# Design review: a minibinder against an Arcticibacter cupin

The target was a cupin type-2 domain-containing protein from Arcticibacter.

Target sequence: MFIHLDVDEIIPVSTSHAVGLKKILAQGSDQPVKLKQVAFGKLLPGQNVPIHVHPDMDEVYFFQNGYGIAKVDDVVYDLKPGIFVYIPAGSKHDISCSTTPLEFFYFGLENINEANTLLHP

Starting minibinder sequence: MRFKSFESMLEALMEYYKDDEEKQKPLKRIEKAYRENEEISSSEEHSEFLNDLPEVMTLARDYNKSQ

A model of the two together, with the target as the first chain:
């Protein structure tokens, strides 16, 4: 369930007050998660988040300013203000800044393993 | 870049949209998930969460334009 989208290019599914404004996104999974980490990130030109893998955490990036690229499982995606990226656990990724400081919110969604939730001595 | 932190963003948006019940819904769900370490465990909750973040970010952008 990898997602790369520009929120400015999404047509709302409904504009009614009863449903609210919705973007069209893929349905999630039954894998339980918790929002474990929220951070504000900034990369200057030439800086990057080193390539890495989180085996048990999904990650969300929302880019508010600047330009750069994300390399996810060896595929390159452009980053600019308004870009939303969802990276599922197990995907190899890095983030780098191109020309203008890249500013973003980061959300770490820890997968909750059913074995870890059963406390039997 | 208008906000210094996620918390300050949520506070500003909740105050600015305080009389808009439909915009409060995604803001409150995201705040609850963040502050209460809430488990998101069904396909419906995942889909709602995945739609809430872009919606909240759109609200933040609209707020910045109004300032």

Every structure and binding effect described here was computed, not measured.

## 1. Positions 39 and 57

With the binder mutated from E to V at position 39 and M to Y at position 57, binding was predicted to be comparable to the starting design, which remained the baseline. Loop residue E39 had rested against target P32, K34 and I112, whereas valine only brushed that area. In helix 3, Y57 gave up methionine's contacts with target F62 and F105 for V7, Q64 and a hydrogen bond to the G82 backbone. Gains and losses may have cancelled.

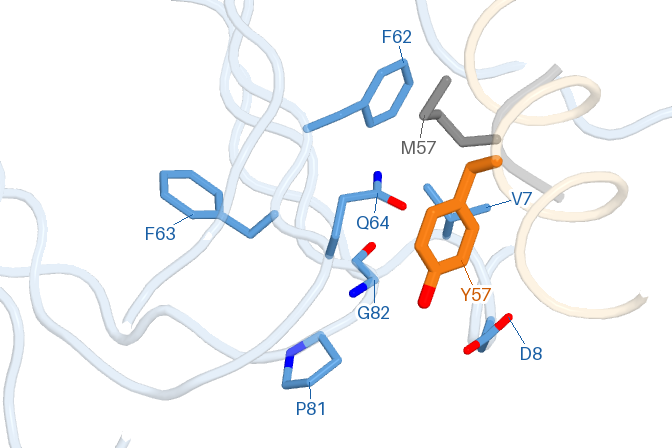
M to Y at position 57 near target V7, F62, Q64 and G82, with the old side chain gray, the new orange and target residues blue. Only one of the repeated predictions is pictured each time, with dashes for its possible hydrogen bonds; the text counts only contacts that most of the models share.

## 2. Positions 22, 33 and 40

Incorporating E to R at position 22, A to L at position 33 and I to V at position 40 left predicted affinity about level, and the baseline stood. The two helix 2 mutations removed a contact with target H17 and a faint one with L35. In the loop, V40 kept isoleucine's packing and backbone hydrogen bond with target V33, suggesting that either β-branched side chain fitted.

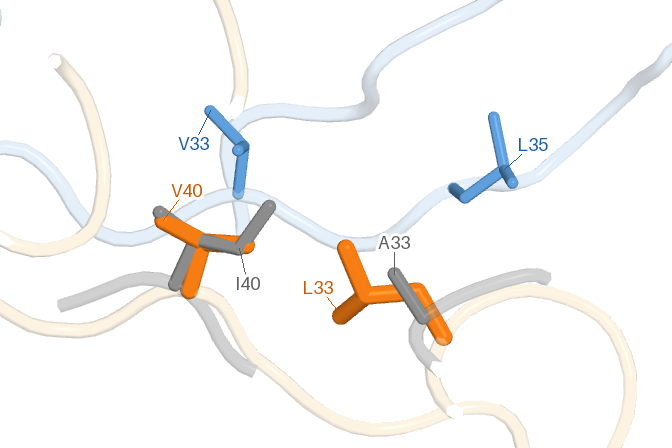
I to V at position 40 and A to L at position 33, with target V33 and L35.

## 3. Positions 1, 40 and 42

The candidate with M to L at position 1, I to F at position 40 and S to Y at position 42 had far lower predicted affinity than the baseline. It could not be placed reliably on the target. Binder M1 had made no stable contact, but I40 had held target V33 and S42 had skimmed S29 and D30, so two new rings may have crowded the loop.

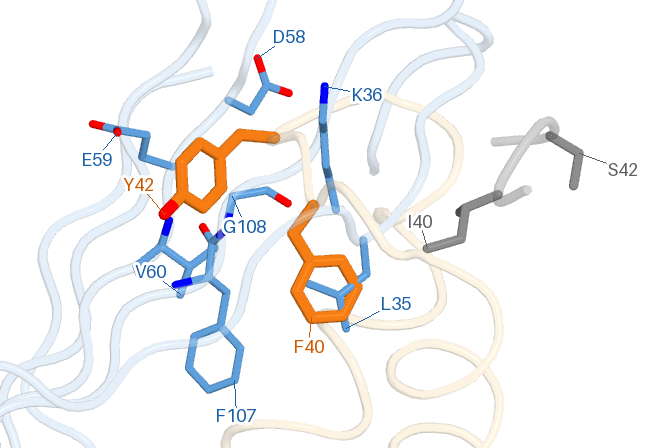
I to F at position 40 and S to Y at position 42, overlaid on the baseline pose near target L35, V60 and F107.

## 4. Positions 47, 54 and 60

On changing S to T at position 47, P to Y at position 54 and A to Y at position 60, predicted binding went up, making this the baseline. All three lay in helix 3. T47 turned a marginal contact into a hydrogen bond to the target G28 backbone, and Y60 reached target F105, which alanine had not. Proline had touched target L25 and F84, while Y54 met V7, K23 and L25 and hydrogen-bonded to K23. Removing proline may also have steadied the helix, though no mutation was isolated.

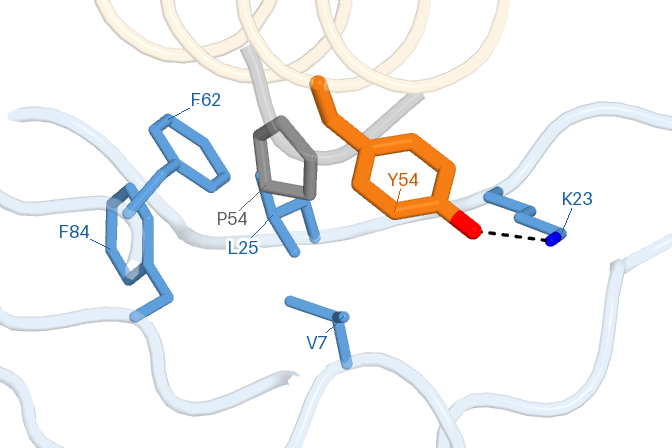
P to Y at position 54, with target V7, K23, L25 and F84.

## 5. Positions 40 and 54

With I to A at position 40 and Y to N at position 54, binding was expected to be poorer. No dependable bound arrangement emerged. Both mutations removed nonpolar surface, which presumably cost the loop its packing against target V33 and helix 3 its packing against target V7 and L25.

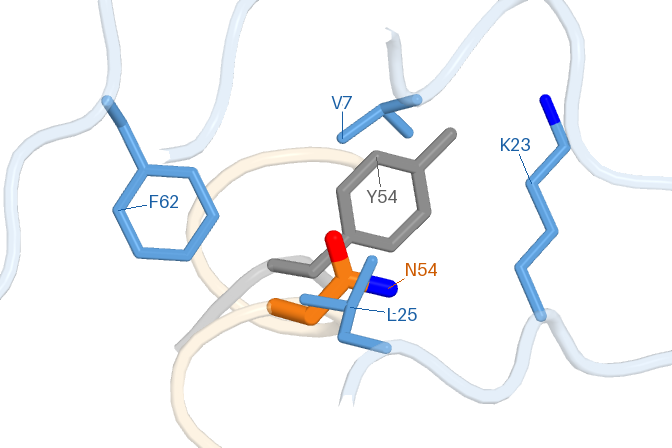
Y to N at position 54, with target V7, K23 and L25.

## 6. Positions 46 and 51

Incorporating H to L at position 46 and N to Q at position 51 reduced predicted affinity. In helix 3, H46 had hydrogen-bonded to target S29 and Q31, and N51 to the target L25 backbone. Both replacements made only glancing contacts. Leucine's side chain cannot hydrogen-bond, and glutamine may have carried its amide too far out.

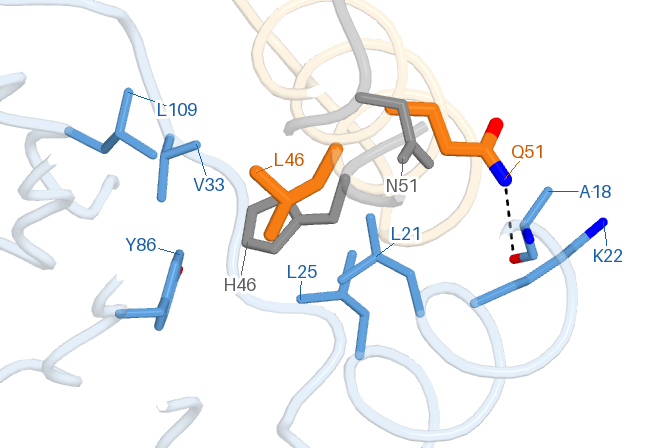
H to L at position 46 and N to Q at position 51, with target K22, L25, V33 and Y86.

## 7. Positions 34, 41 and 50

The candidate carrying Y to F at position 34, S to Q at position 41 and L to E at position 50 had lower modelled affinity. F34 still lay against target L35 and V38, and Q41 settled on target P32. E50, however, exchanged leucine's contact with target Y86 for A26, and binder S43 lost its hydrogen bond to target D30. A carboxylate probably suited this aromatic patch poorly.

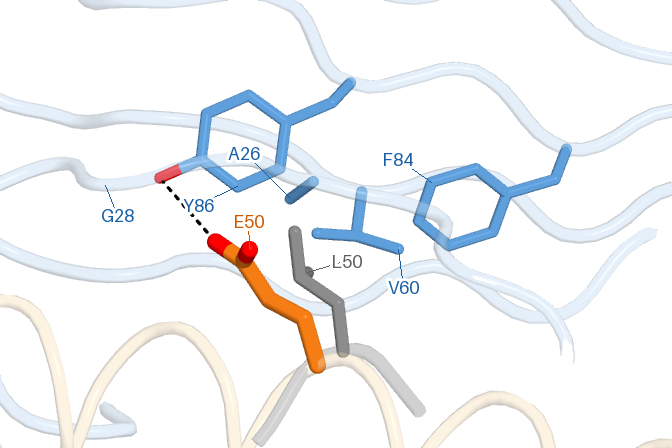
L to E at position 50, with target A26, F84 and Y86.

## 8. Positions 2, 33 and 50

After mutating R to N at position 2, A to P at position 33 and L to K at position 50, predicted binding fell sharply. The complex was too uncertain to assign contacts. Previously, R2 had touched target F40 and L50 target Y86. Proline could have disrupted helix 2, and lysine again put a charge at a nonpolar site.

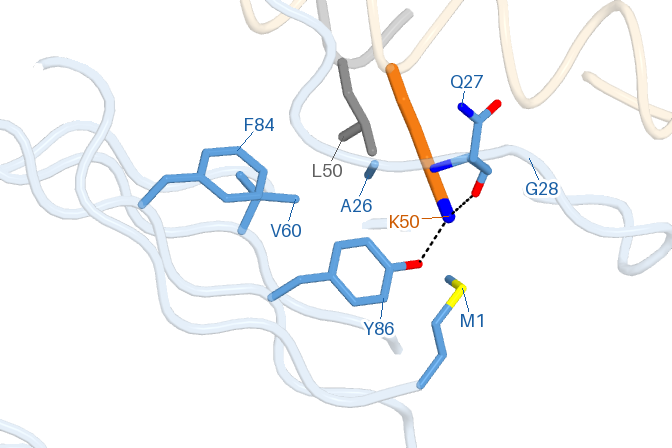
L to K at position 50, with target V60, F84 and Y86.

## 9. Positions 2, 43 and 54

With R to V at position 2, S to T at position 43 and Y to W at position 54, predicted binding was comparable, so candidate 4 remained the baseline. V2 left target F40, and T43 lost serine's hydrogen bonds with target S29 and D30. W54 kept target V7 and L25 while trading K23 for F62. Its larger ring, or a new hydrogen bond from binder N37 to target L35, may have compensated.

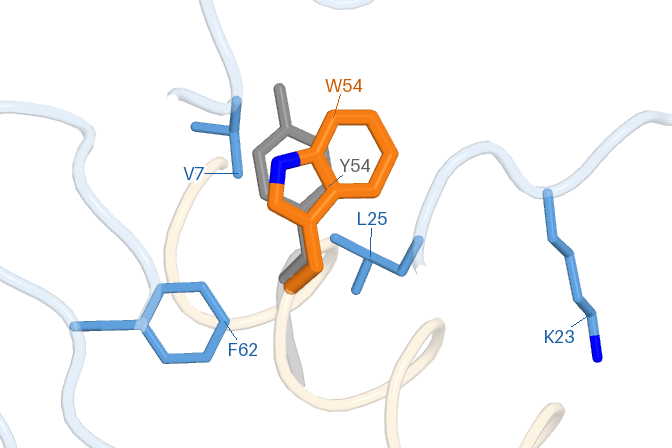
Y to W at position 54, with target V7, K23, L25 and F62.

## 10. Position 39

Incorporating E to V at position 39 alone boosted predicted affinity and gave a new baseline. Glutamate had lain against target P32 and I112, while valine merely grazed P32, V33 and K34, so the contacts did not explain the gain. Valine's preference for an extended backbone might have helped neighbouring I40 pair with the target strand.

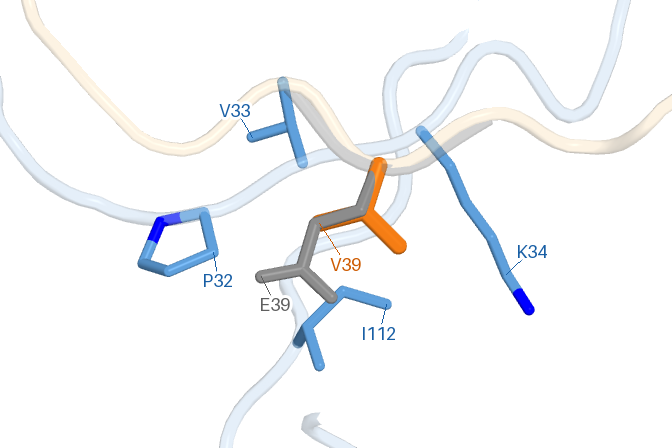
E to V at position 39, with target P32, V33, K34 and I112.

## 11. Positions 40 and 55

The candidate with I to F at position 40 and E to K at position 55 had much lower computed affinity. F40 preserved the packing and backbone hydrogen bond with target V33, and neither side chain at 55 engaged the target, leaving no visible cause. Strain from the ring or the charge reversal on helix 3 could have contributed.

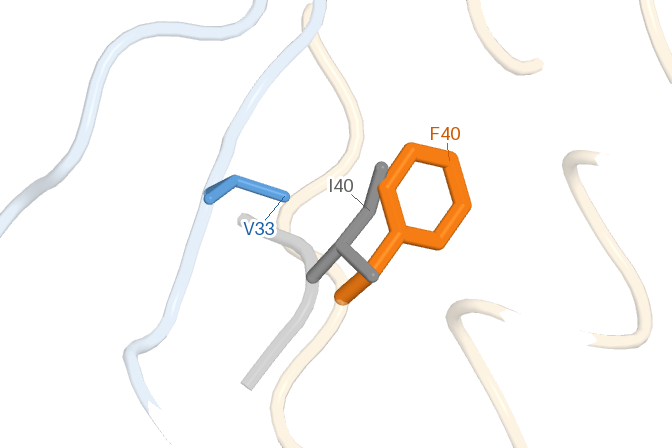
I to F at position 40, beside target V33.

## 12. Positions 2, 50 and 54

On changing R to K at position 2, L to W at position 50 and Y to F at position 54, predicted binding went down. K2 lost arginine's contact with target F40 and salt bridge with E103. W50 spread beyond target F84 and Y86 to L25, V60 and L109, while F54 shifted from target V7 and F62 toward K22 and F84. The bulky indole may have displaced its helical neighbour.

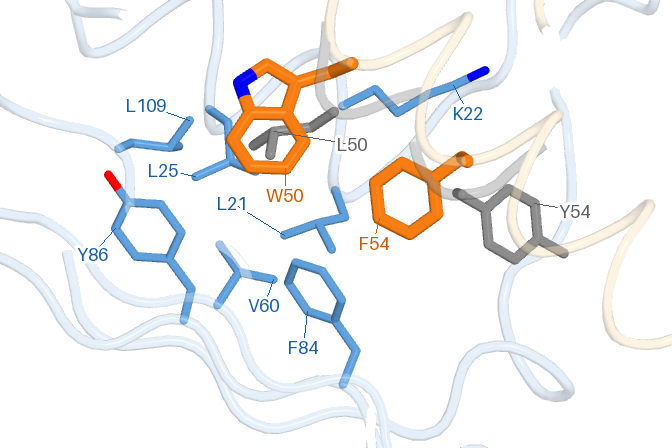
L to W at position 50 and Y to F at position 54, with target K22, L25, F84 and Y86.

## 13. Positions 46 and 57

With H to L at position 46 and M to L at position 57, binding was predicted to be better, and both entered the baseline. Unlike in candidate 6, histidine had only a contact with target Y86 to lose, which may explain the different result. L46 kept it and added target A26, while L57 retained methionine's partners, target F62, F105 and F107. Binder N51, left intact this time, gained a hydrogen bond to the target I24 backbone.

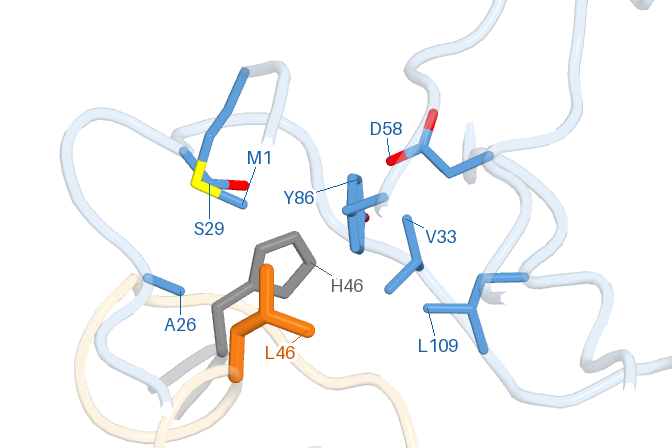
H to L at position 46, with target A26, V33 and Y86.

## 14. Position 47

Incorporating T to I at position 47 greatly reduced predicted affinity. Isoleucine kept target L25 and added A18, L21 and K22, but lost threonine's hydrogen bond to the A26 backbone. Binder L46 also came away from target A26 and Y86. The hydroxyl apparently positioned helix 3 in a way that extra nonpolar contact could not.

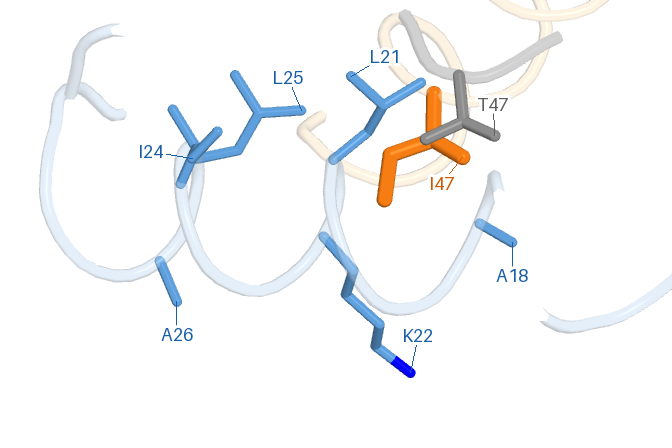
T to I at position 47, with target L21, K22, L25 and A26.

## 15. Position 61

The candidate with R to L at position 61 had far lower predicted affinity. Arginine had no persistent target contact in the baseline, whereas leucine reached target F62 and Q64. Farther along helix 3, S43 and N51 lost hydrogen bonds to the backbone of target S29 and K23. The new contact may have pulled the helix out of place.

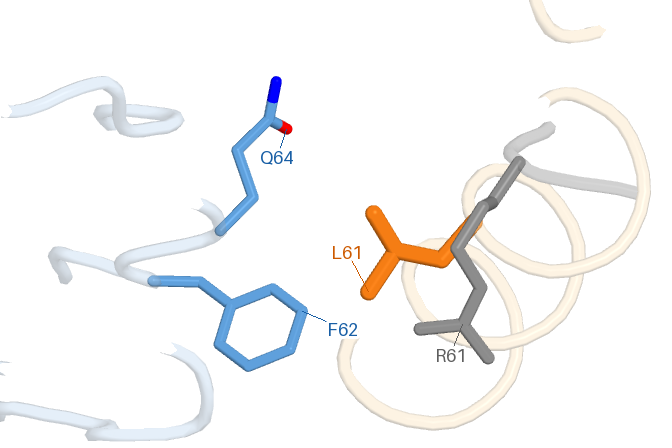
R to L at position 61, with target F62 and Q64.

## 16. Position 53

After mutating L to M at position 53, modelled binding went down. This helix 3 residue kept target F107 but exchanged F62 for F105. Around it, binder F6 and L57 left target F107 as binder F49 and L50 moved onto it, and S43 lost a hydrogen bond to target S29. The flexible methionine seemed to rearrange the core at a net cost.

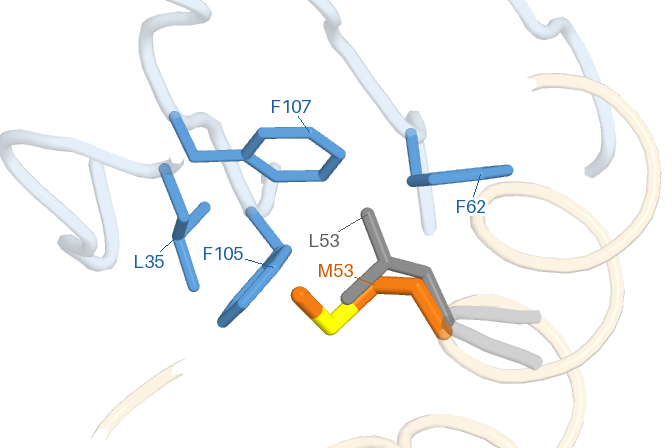
L to M at position 53, with target F62, F105 and F107.

## 17. Positions 33, 37 and 53

With A to I at position 33, N to D at position 37 and L to M at position 53, binding was expected to be better, and this candidate replaced candidate 13 as the baseline. Where loop residue N37 had hardly met the target, D37 formed salt bridges with its K34 and K36. I33 just reached target L35, and M53 again traded target F62 for F105. Since methionine alone had been unfavorable, the charge pairing was the likeliest benefit, though it was not tested separately.

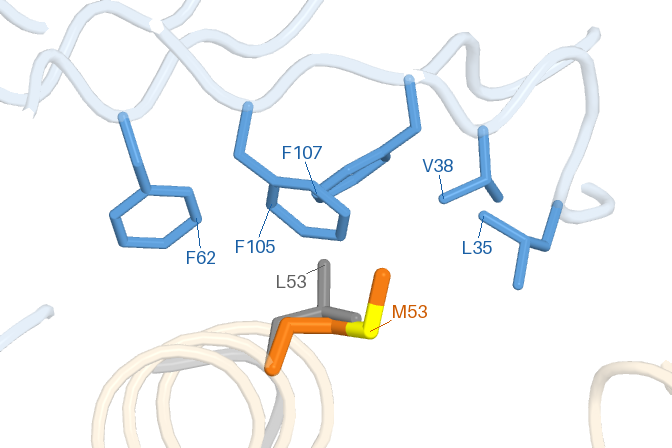
L to M at position 53, with target L35, V38, F105 and F107.

## 18. Positions 37, 38 and 53

Incorporating D to E at position 37, E to F at position 38 and M to L at position 53 cut predicted affinity steeply. The longer E37 kept the salt bridge with target K34 but lost K36, and F38 stayed as peripheral as glutamate. L53 held target F107 without F105, and binder V39 left target P32 and K34. Loop geometry probably mattered as well as charge.

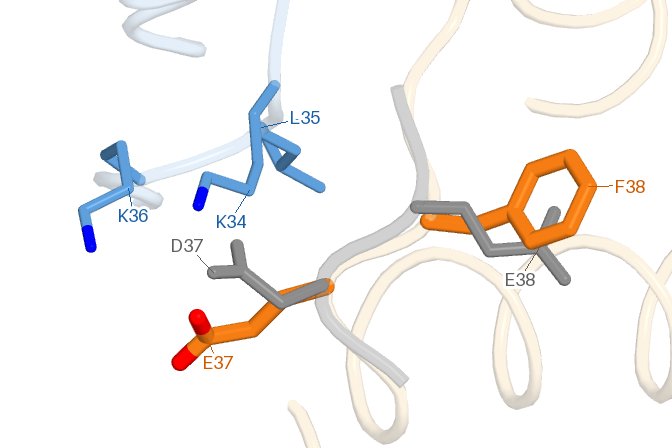
D to E at position 37 and E to F at position 38, with target K34, L35 and K36.

## 19. Positions 1, 40 and 50

The candidate with M to W at position 1, I to W at position 40 and L to I at position 50 had much lower predicted affinity. W1 extended from target F40 to Q64 and F104, and W40 from target V33 to L109. I50 kept target F84 and Y86 and gained L25, but lost I24, V60 and F107. Loop crowding or β-branching in the helix may have outweighed the added surface.

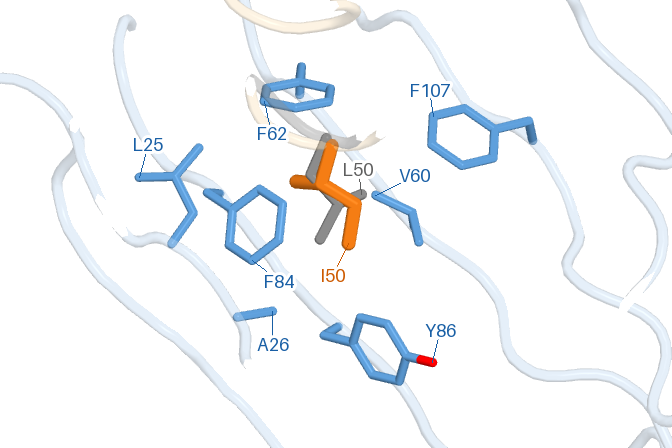
L to I at position 50, with target L25, V60, F84, Y86 and F107.

## What the predictions favored

Candidate 17 was the best overall, with a confidently modelled interface and far better predicted binding than the start.

Final sequence: MRFKSFESMLEALMEYYKDDEEKQKPLKRIEKIYREDEVISSSEELTEFLNDMYEVLTLYRDYNKSQ

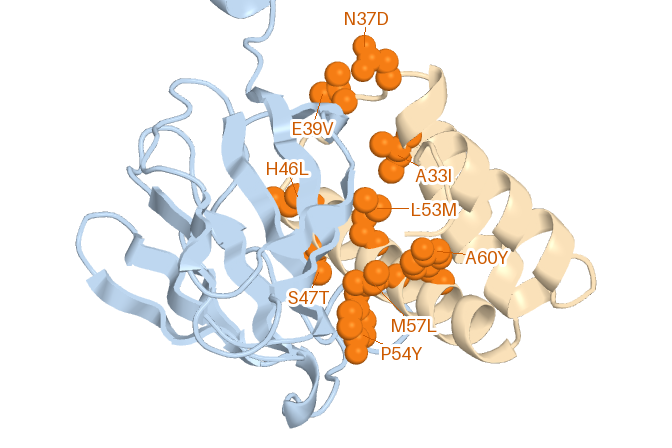
The final complex, with the target pale blue, the binder pale orange and side chains that differ from the start as orange spheres.

The predictions favored a nonpolar face on helix 3, with binder L46, F49, L50, M53 and L57 covering target F62, F84, Y86, F105 and F107, supported by binder F6. Position 54 accommodated tyrosine or tryptophan. Small polar residues, binder S43, T47 and N51, supplied hydrogen bonds to the target loop from K23 to D30, with the clearest evidence for threonine. In the binder loop, the preferred set was aspartate at 37 facing target K34 and K36, valine at 39, and isoleucine or valine at 40 pairing with target V33.

The predictions argued directly against isoleucine at 47 and leucine at 61, although both added contacts. Aromatics at 40 and every replacement tried for L50 also accompanied weaker predicted binding, but always alongside other mutations. L46 and M53 each appeared in both gains and losses, so they were favored only in the context of their neighbours.